Engineer: A tyrosine on a target loop meets the binder's N-terminus. What are we looking at?

Analyst: A PsbP C-terminal domain-containing protein from Flavobacteriales, paired with a 66-residue minibinder. Every structure and binding change here is computed, not measured.

Engineer: The target sequence is MKKITIVFAVVFAQMFFGQRKMLALEINWPEEYEWEVVDKLDKDSIYVRKIIPKGENEKNPSITCQALAIKPPDIYKADFAIKKLKGLPEELTEELPPIKTTVLEKKEESDGFWELFKIENKYHYDYRQDIFQIYSELIYIRQKGNIIYRIYVLVKEKSLSEEFVKKWSKVFKESRLVNE

The starting binder is MKDFNPFAVDVLIPLIYAFGKKEAIIEFKELDLEGSNIPADFSEKLADYLEQGYSADQAKKKANED

The predicted pose of the binder on its target:
């Protein structure tokens, strides 16, 4: 009775060691910045990182990067969620300038797909100040089985230069899920 | 006027997309994020606006309005 419990203590106590496959992303963030992690979450169904340049004000950084991985319960939920997570712009219901979205690259794969796109002149709601702030962002979204991950960089600019897009596209395309 | 943890809101939104309103709220509570004090009323409104098709930014704004 207790011997069985002891034999599988590794399974119960430390265990999840082999089963505890938390979502994580490996991303080689550009080295011209010294990054500081300002938000993080590590769970088996969701992984989040938010980073900004070290020493900048968290309320108004010059550049923000985010990485999200999420594991919906099945492939059908994943198919639904990825369309919402792309954040394709809708007509604004309030008096805001138009958003410009550009799909840069797509690729179908045997267990999913990925897409790279930019959204320029985008408004992000700051609910603490009750205002929209203007950003442009480059977004990489990927489905791999029932796992979705989305990596993006935001800058306080109305548009992204070709050099910016080229550099960050490479960073995102080289990313991967850890242990897969 | 309440001052919510913006990180907590940014976690709740993808959960709503991935799991739907009811399951996302349960999952979010189980995360027990430190400093999170999102009222249930705000979470419900946010999910409802997202399900109506509003963008994440618009839904956050609308759920913050009384």
């Amino acid at each position: 009775m207790k011997k069985i419990t002891i034999v599988f203590a590794v399974v119960f106590a430390q265990m999840f060691f082999g089963q505890r496959k938390m979502l994580a992303l490996e991303i080689n963030w550009p080295e011209e910045y010294e990054w500081e992690v300002v938000d993080k979450l590590d769970k088996d169904s969701i992984y989040v990182r938010k980073i900004i340049p070290k020493g900048e004000n968290e309320k108004n950084p010059s550049i923000t990067c985010q990485a999200l991985a999420i594991k919906p319960p099945d492939i059908y939920k994943a198919d639904f969620a990825i369309k919402k997570l792309k954040g394709l712009p809708e007509e604004l219901t309030e008096e805001l300038p138009p958003i410009k979205t550009t799909v840069l690259e797509k690729k179908e794969e045997s267990d999913g797909f990925w897409e790279l796109f930019k959204i320029e002149n985008k408004y992000h709601y700051d609910y603490r100040q009750d205002i929209f702030q203007i950003y442009s962002e480059l977004i990489y979204i990927r489905q791999k089985g029932n796992i979705i991950y989305r990596i993006y960089v935001l800058v306080k600019e109305k548009s992204l230069s070709e050099e910016f897009v080229k550099k960050w596209s490479k960073v995102f395309k080289e990313s991967r899920l850890v242990n897969e | 006027m309440k001052d919510f943890n913006p990180f907590a809101v940014d976690v709740l939104i993808p959960l709503i997309y991935a799991f739907g309103k009811k399951e996302a709220i349960i999952e979010f509570k189980e995360l027990d994020l430190e400093g999170s004090n999102i009222p249930a009323d705000f979470s419900e409104k946010l999910a409802d606006y997202l399900e109506q098709g509003y963008s994440a930014d618009q839904a956050k704004k609308k759920a913050n309005e009384d």

How does F7L/L15A/L33F/Y54L fare?

Analyst: Substituted residues are always the binder's, and their partners the target's. F7 rests on D39, K40 and V48, L15 meets I46, L33 grazes L41, and Y54 has no stable partner. The set is predicted to diminish binding. F33 gains L41, but L7 trades K40 and V48 for K50, and A15 hardly reaches I46. Shrinking those helix 1 side chains probably costs burial. The start remains the incumbent, the best design so far.

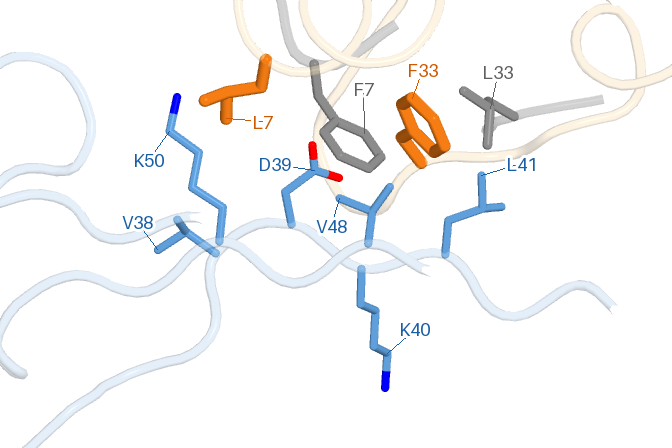
F7L and L33F near target D39, L41, V48 and K50, with old side chains gray, new ones orange and target residues blue. These views use one predicted model apiece and draw its polar contacts as dashes; a bond that most other predictions lack is treated as absent in the text.

Engineer: What about P14N/D41S?

Analyst: P14, in helix 1, lies against L68, while D41 has no lasting contact. The pair is predicted to be neutral and is not kept. N14 still meets L68, suggesting proline is dispensable.

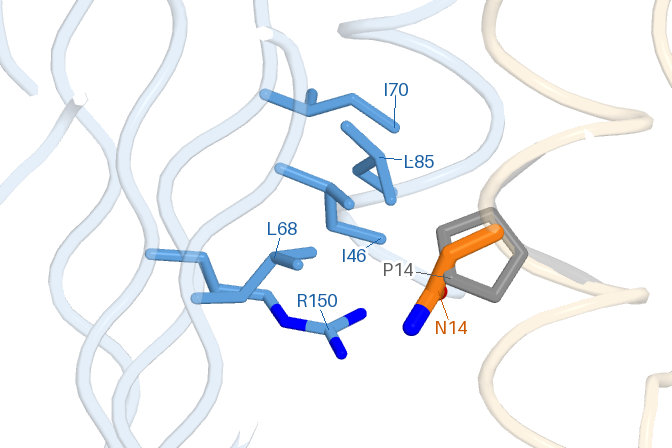
P14N beside target L68, I70 and L85.

Engineer: And P14M/D57E?

Analyst: P14 touches L68, and D57, in helix 4, skims K122 through Y125 and F132. Predicted affinity decreases. The binder shifts: M14 adds I70, L85 and R150, while E57 disengages. Methionine's bulk may displace the helix, though either substitution could be responsible.

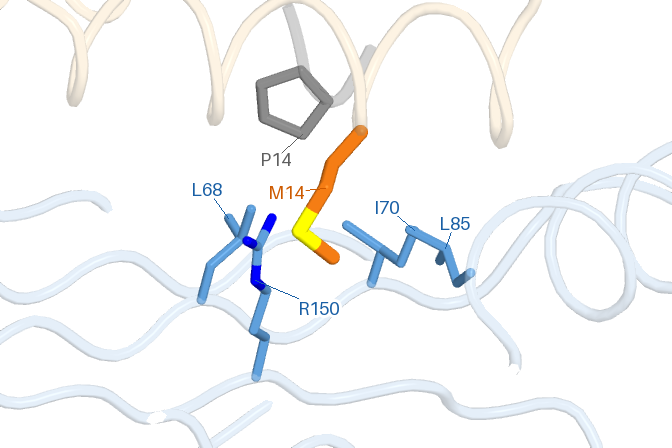
P14M among target L68, I70, L85 and R150.

Engineer: What happens with F7W/G53V?

Analyst: F7 covers D39, K40 and V48 on the target's strands, and loop residue G53 has no steady partner. This is predicted to be severely damaging, leaving no reliable placement. Tryptophan may be too large, or valine may strain the loop.

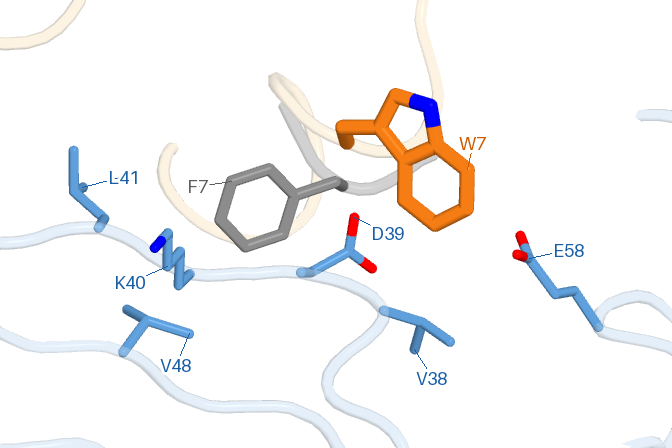
F7W overlaid on the earlier pose, near target D39, K40 and V48.

Engineer: How about L31M/E65H?

Analyst: L31, in helix 2, leans on K43, while E65, in helix 4, lacks a stable contact. The pair is predicted to boost binding and becomes the incumbent. M31 also reaches I46, H65 hydrogen-bonds to D130, and binder K62 forms a salt bridge with target E94. Methionine's reach and the removal of an acid near D130 could both contribute.

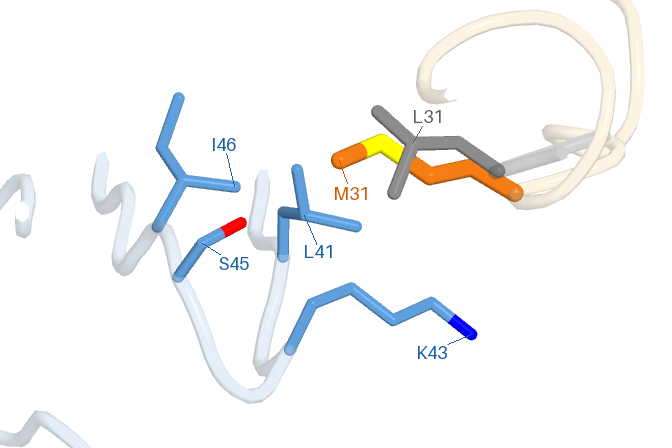
L31M beside target K43 and I46.

Engineer: Where does P6I/A18D lead?

Analyst: Both sit in helix 1, P6 against Y127 and R128, and A18 against I70 and P72. The design is expected to hurt badly, and its placement is uncertain. Aspartate would bury charge on a nonpolar patch, and losing proline may disturb the helix's start.

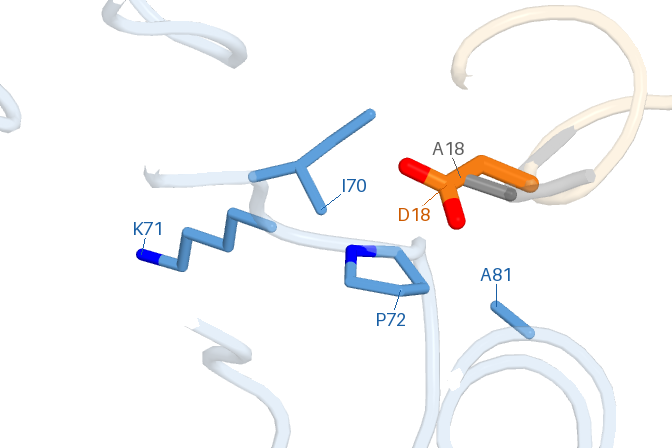
A18D overlaid on the earlier pose, by target I70 and P72.

Engineer: And M31Q/D57I?

Analyst: M31 touches K43 and I46. D57 lies against H124 and Y125, hydrogen-bonding to the latter's backbone. Predicted affinity decreases sharply. The binder shifts, with Q31 at L41 and K43, I57 at L92 and E95, and several helix 1 contacts lost. Isoleucine cannot supply aspartate's hydrogen bond, which plausibly holds helix 4 in position.

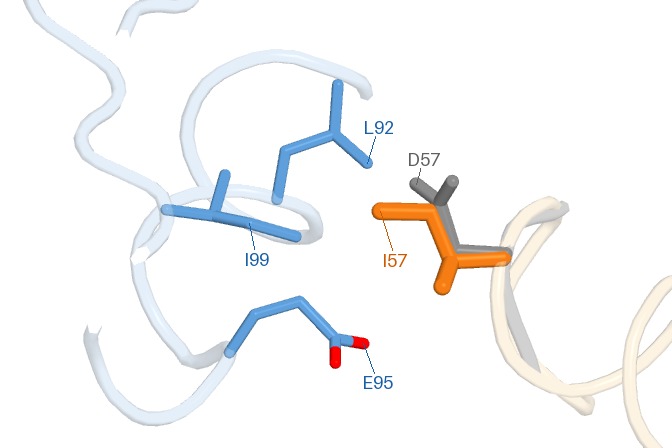
D57I near target L92 and E95, with the old binder overlaid on the new pose.

Engineer: What does N5K/K60L do?

Analyst: N5, in the opening loop, brushes Y127, and K60, in helix 4, rests on Y125. These are predicted to be beneficial, making a new incumbent. K5 forms a salt bridge with D39, and L60 keeps Y125. Binder D10 gains target K50 and Q66, though the E94 bridge goes. Charge pairing and a greasier partner for the tyrosine are both plausible reasons.

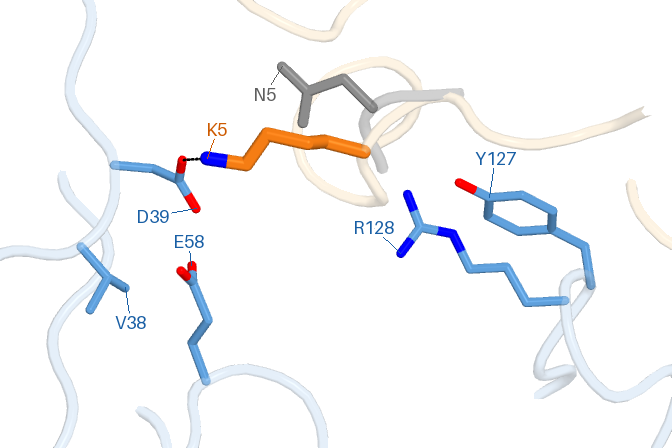
N5K near target D39 and Y127.

Engineer: What about F4Y/Y17D?

Analyst: F4 lies on Y127 and makes backbone hydrogen bonds to it and R128. Y17, in helix 1, covers A81, K84 and L85 on a target helix. The pair is predicted to be strongly deleterious, with no dependable binding mode. Replacing Y17's broad ring with a short acid seems the likelier cause.

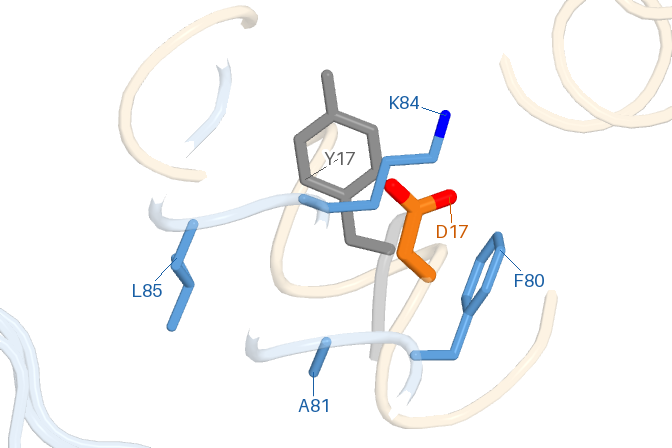
Y17D facing target A81, K84 and L85.

Engineer: How does L15E/K61P fare?

Analyst: L15 meets I46, while K61 stretches along Y125 and F132. Predicted affinity decreases steeply, and the complex cannot be modelled confidently. Glutamate would put charge against isoleucine, and proline probably disrupts helix 4.

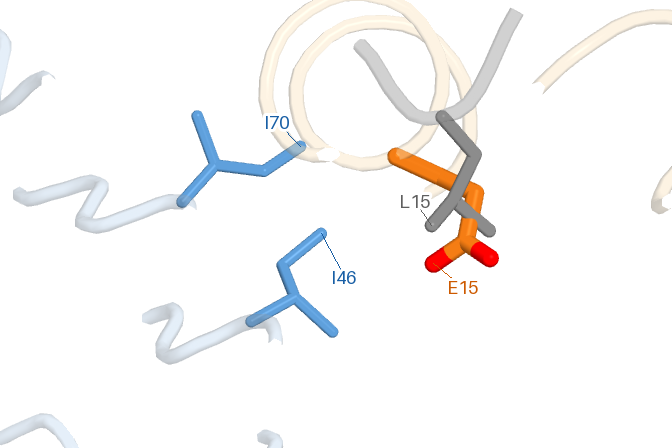
L15E overlaid on the earlier pose, near target I46 and I70.

Engineer: And F4W/P14S/E27K/Q58L?

Analyst: F4 holds Y127 and R128, P14 touches L68 and L85, E27 has no regular partner, and Q58 grazes F132. The set is predicted to be advantageous and takes over as incumbent. W4 keeps Y127, which binder V9 now joins, and L58 reaches L96. S14 only skims its hydrophobic neighbors, K27 brushes S45, and binder D10 loses its polar contacts. Added nonpolar contact may explain the gain, but no substitution is isolated.

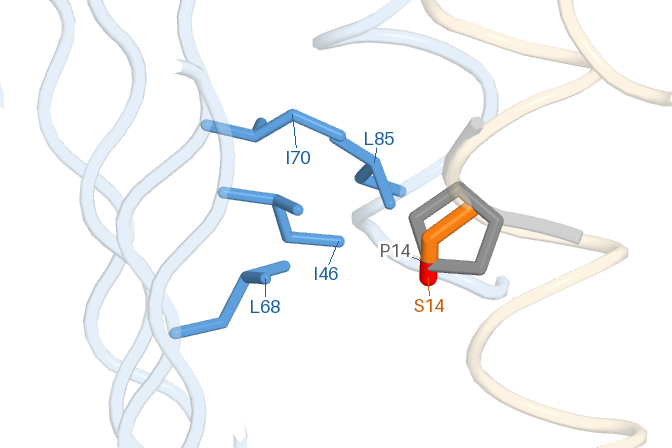
P14S among target I46, L68, I70 and L85.

Engineer: What happens with S14D/Y17D/G53D/L60K?

Analyst: S14 skims I46, L68, I70 and L85, Y17 covers A81, K84 and L85, G53 grazes K84 and E90, and L60 meets Y125. This is expected to hurt greatly, and no trustworthy pose emerges. The acids at 14 and 17 would face nonpolar surface, a likelier problem than K60, which earlier incumbents carry.

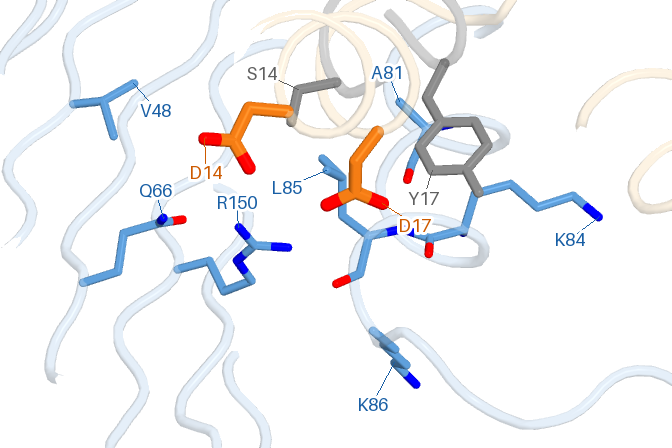
Y17D and S14D overlaid on the earlier pose, near target A81, K84, L85 and R150.

Engineer: How about K5E/M31L?

Analyst: K5 pairs with D39, and M31 touches L41 and K43. The design is predicted to diminish binding. E5 pairs with R128 instead, while L31 keeps the same partners. The new salt bridge may be a poorer one, or leucine may fit less well.

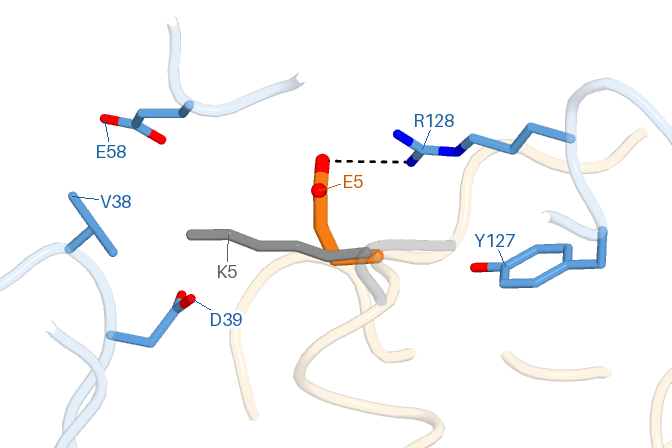
K5E near target D39 and R128.

Engineer: Where does W4G/V9G/A18L/L60D lead?

Analyst: W4 and V9 flank Y127, A18 fits against I70 and P72, and L60 meets Y125. The set is predicted to be highly damaging. The binder docks differently, with L18 at A78, I141 and I148 and the other substituted positions disengaged. Stripping partners from both tyrosines probably releases the original pose, and leucine may crowd alanine's spot.

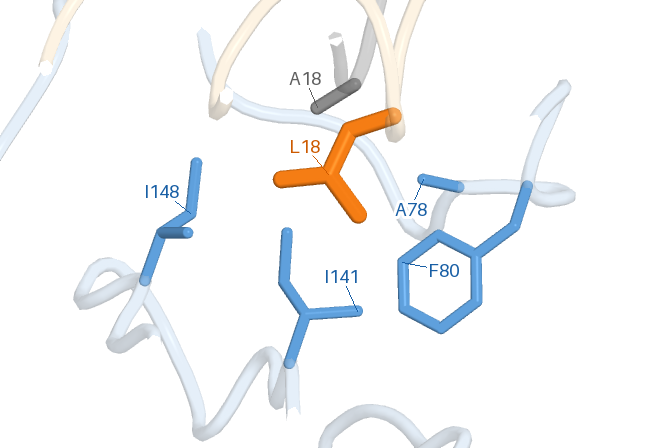
A18L near target A78, I141 and I148, with the old binder overlaid on the new pose.

Engineer: And F7M/F19W?

Analyst: F7 spans D39, K40, L41 and V48. F19, at helix 1's far end, meets S45 and I70 through P73. Predicted affinity decreases greatly. Both replacements keep those partners, so their contacts don't explain it. Elsewhere some contacts form, while binder L15 loses I46, M31 loses L41, and N64 loses its bond to Y127's backbone.

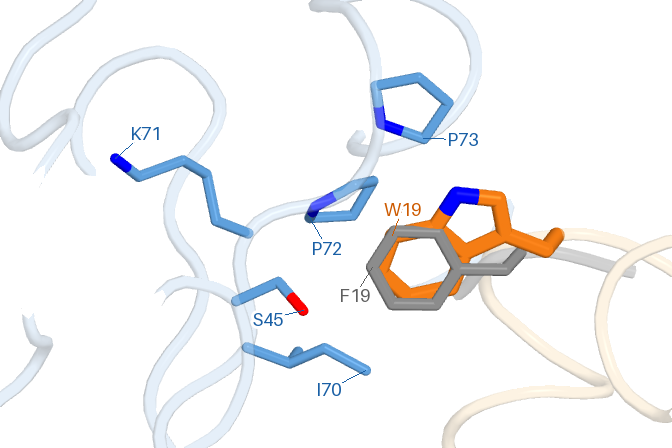
F19W against target S45, I70, P72 and P73.

Engineer: What does K5N/Y17N do?

Analyst: K5 bridges to D39, and Y17 covers A81, K84 and L85. The pair is predicted to be deleterious. N5 merely brushes Y127 and R128, N17 loses A81, and binder A18 leaves P72. The missing charge and ring likely outweigh new hydrogen bonds to target K84 and E90.

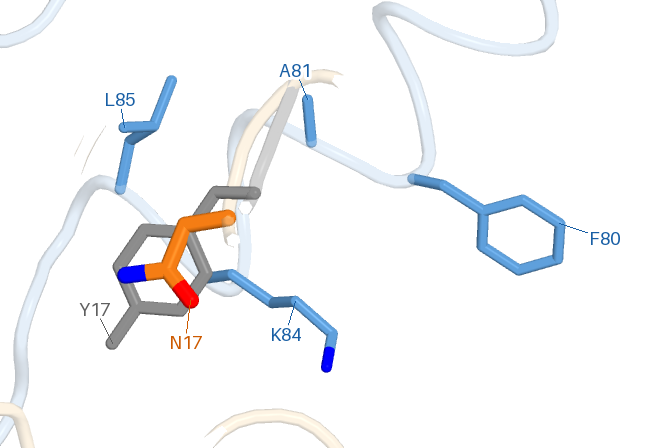
Y17N beside target A81, K84 and L85.

Engineer: Which design comes out best overall?

Analyst: The one carrying F4W/N5K/P14S/E27K/L31M/Q58L/K60L/E65H. It is predicted to bind far better than the start, with a confidently modelled interface.

Its sequence is MKDWKPFAVDVLISLIYAFGKKEAIIKFKEMDLEGSNIPADFSEKLADYLEQGYSADLALKKANHD

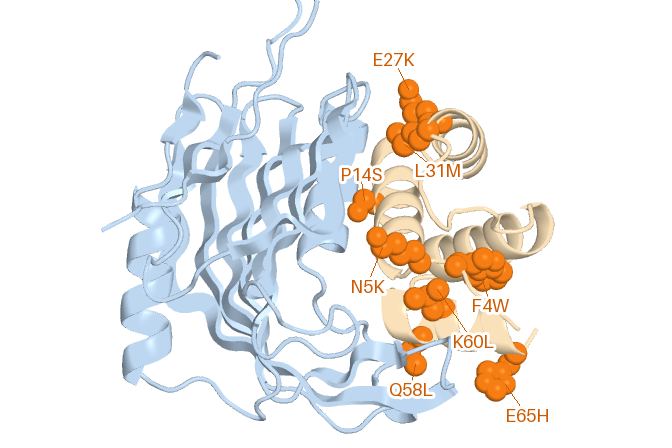
The final complex, with the target pale blue, the binder pale orange and side chains changed from the start as orange spheres.

Engineer: So what does this target want?

Analyst: The predictions favor a largely nonpolar face on binder helix 1: phenylalanine at 7 over L41 and V48, leucine at 15 against I46, tyrosine at 17 over A81, K84 and L85, and alanine at 18 with phenylalanine at 19 around I70 and P72. Position 14 appears to suit something small and uncharged, and 31 a methionine by K43.

They also favor covering the target's tyrosines, Y127 with an aromatic at 4 and valine at 9, and Y125 with binder L60, K61 and N64. Leucine at 58 adds L96. The preferred polar partners are lysine at 5 for D39, aspartate at 57 for Y125's backbone, and histidine at 65 for D130.

They argue against acids at 14, 15, 17 or 18, proline within helix 4, and replacing F7, F19 or D57. Substitutions come in groups throughout, so each single-position preference is an inference.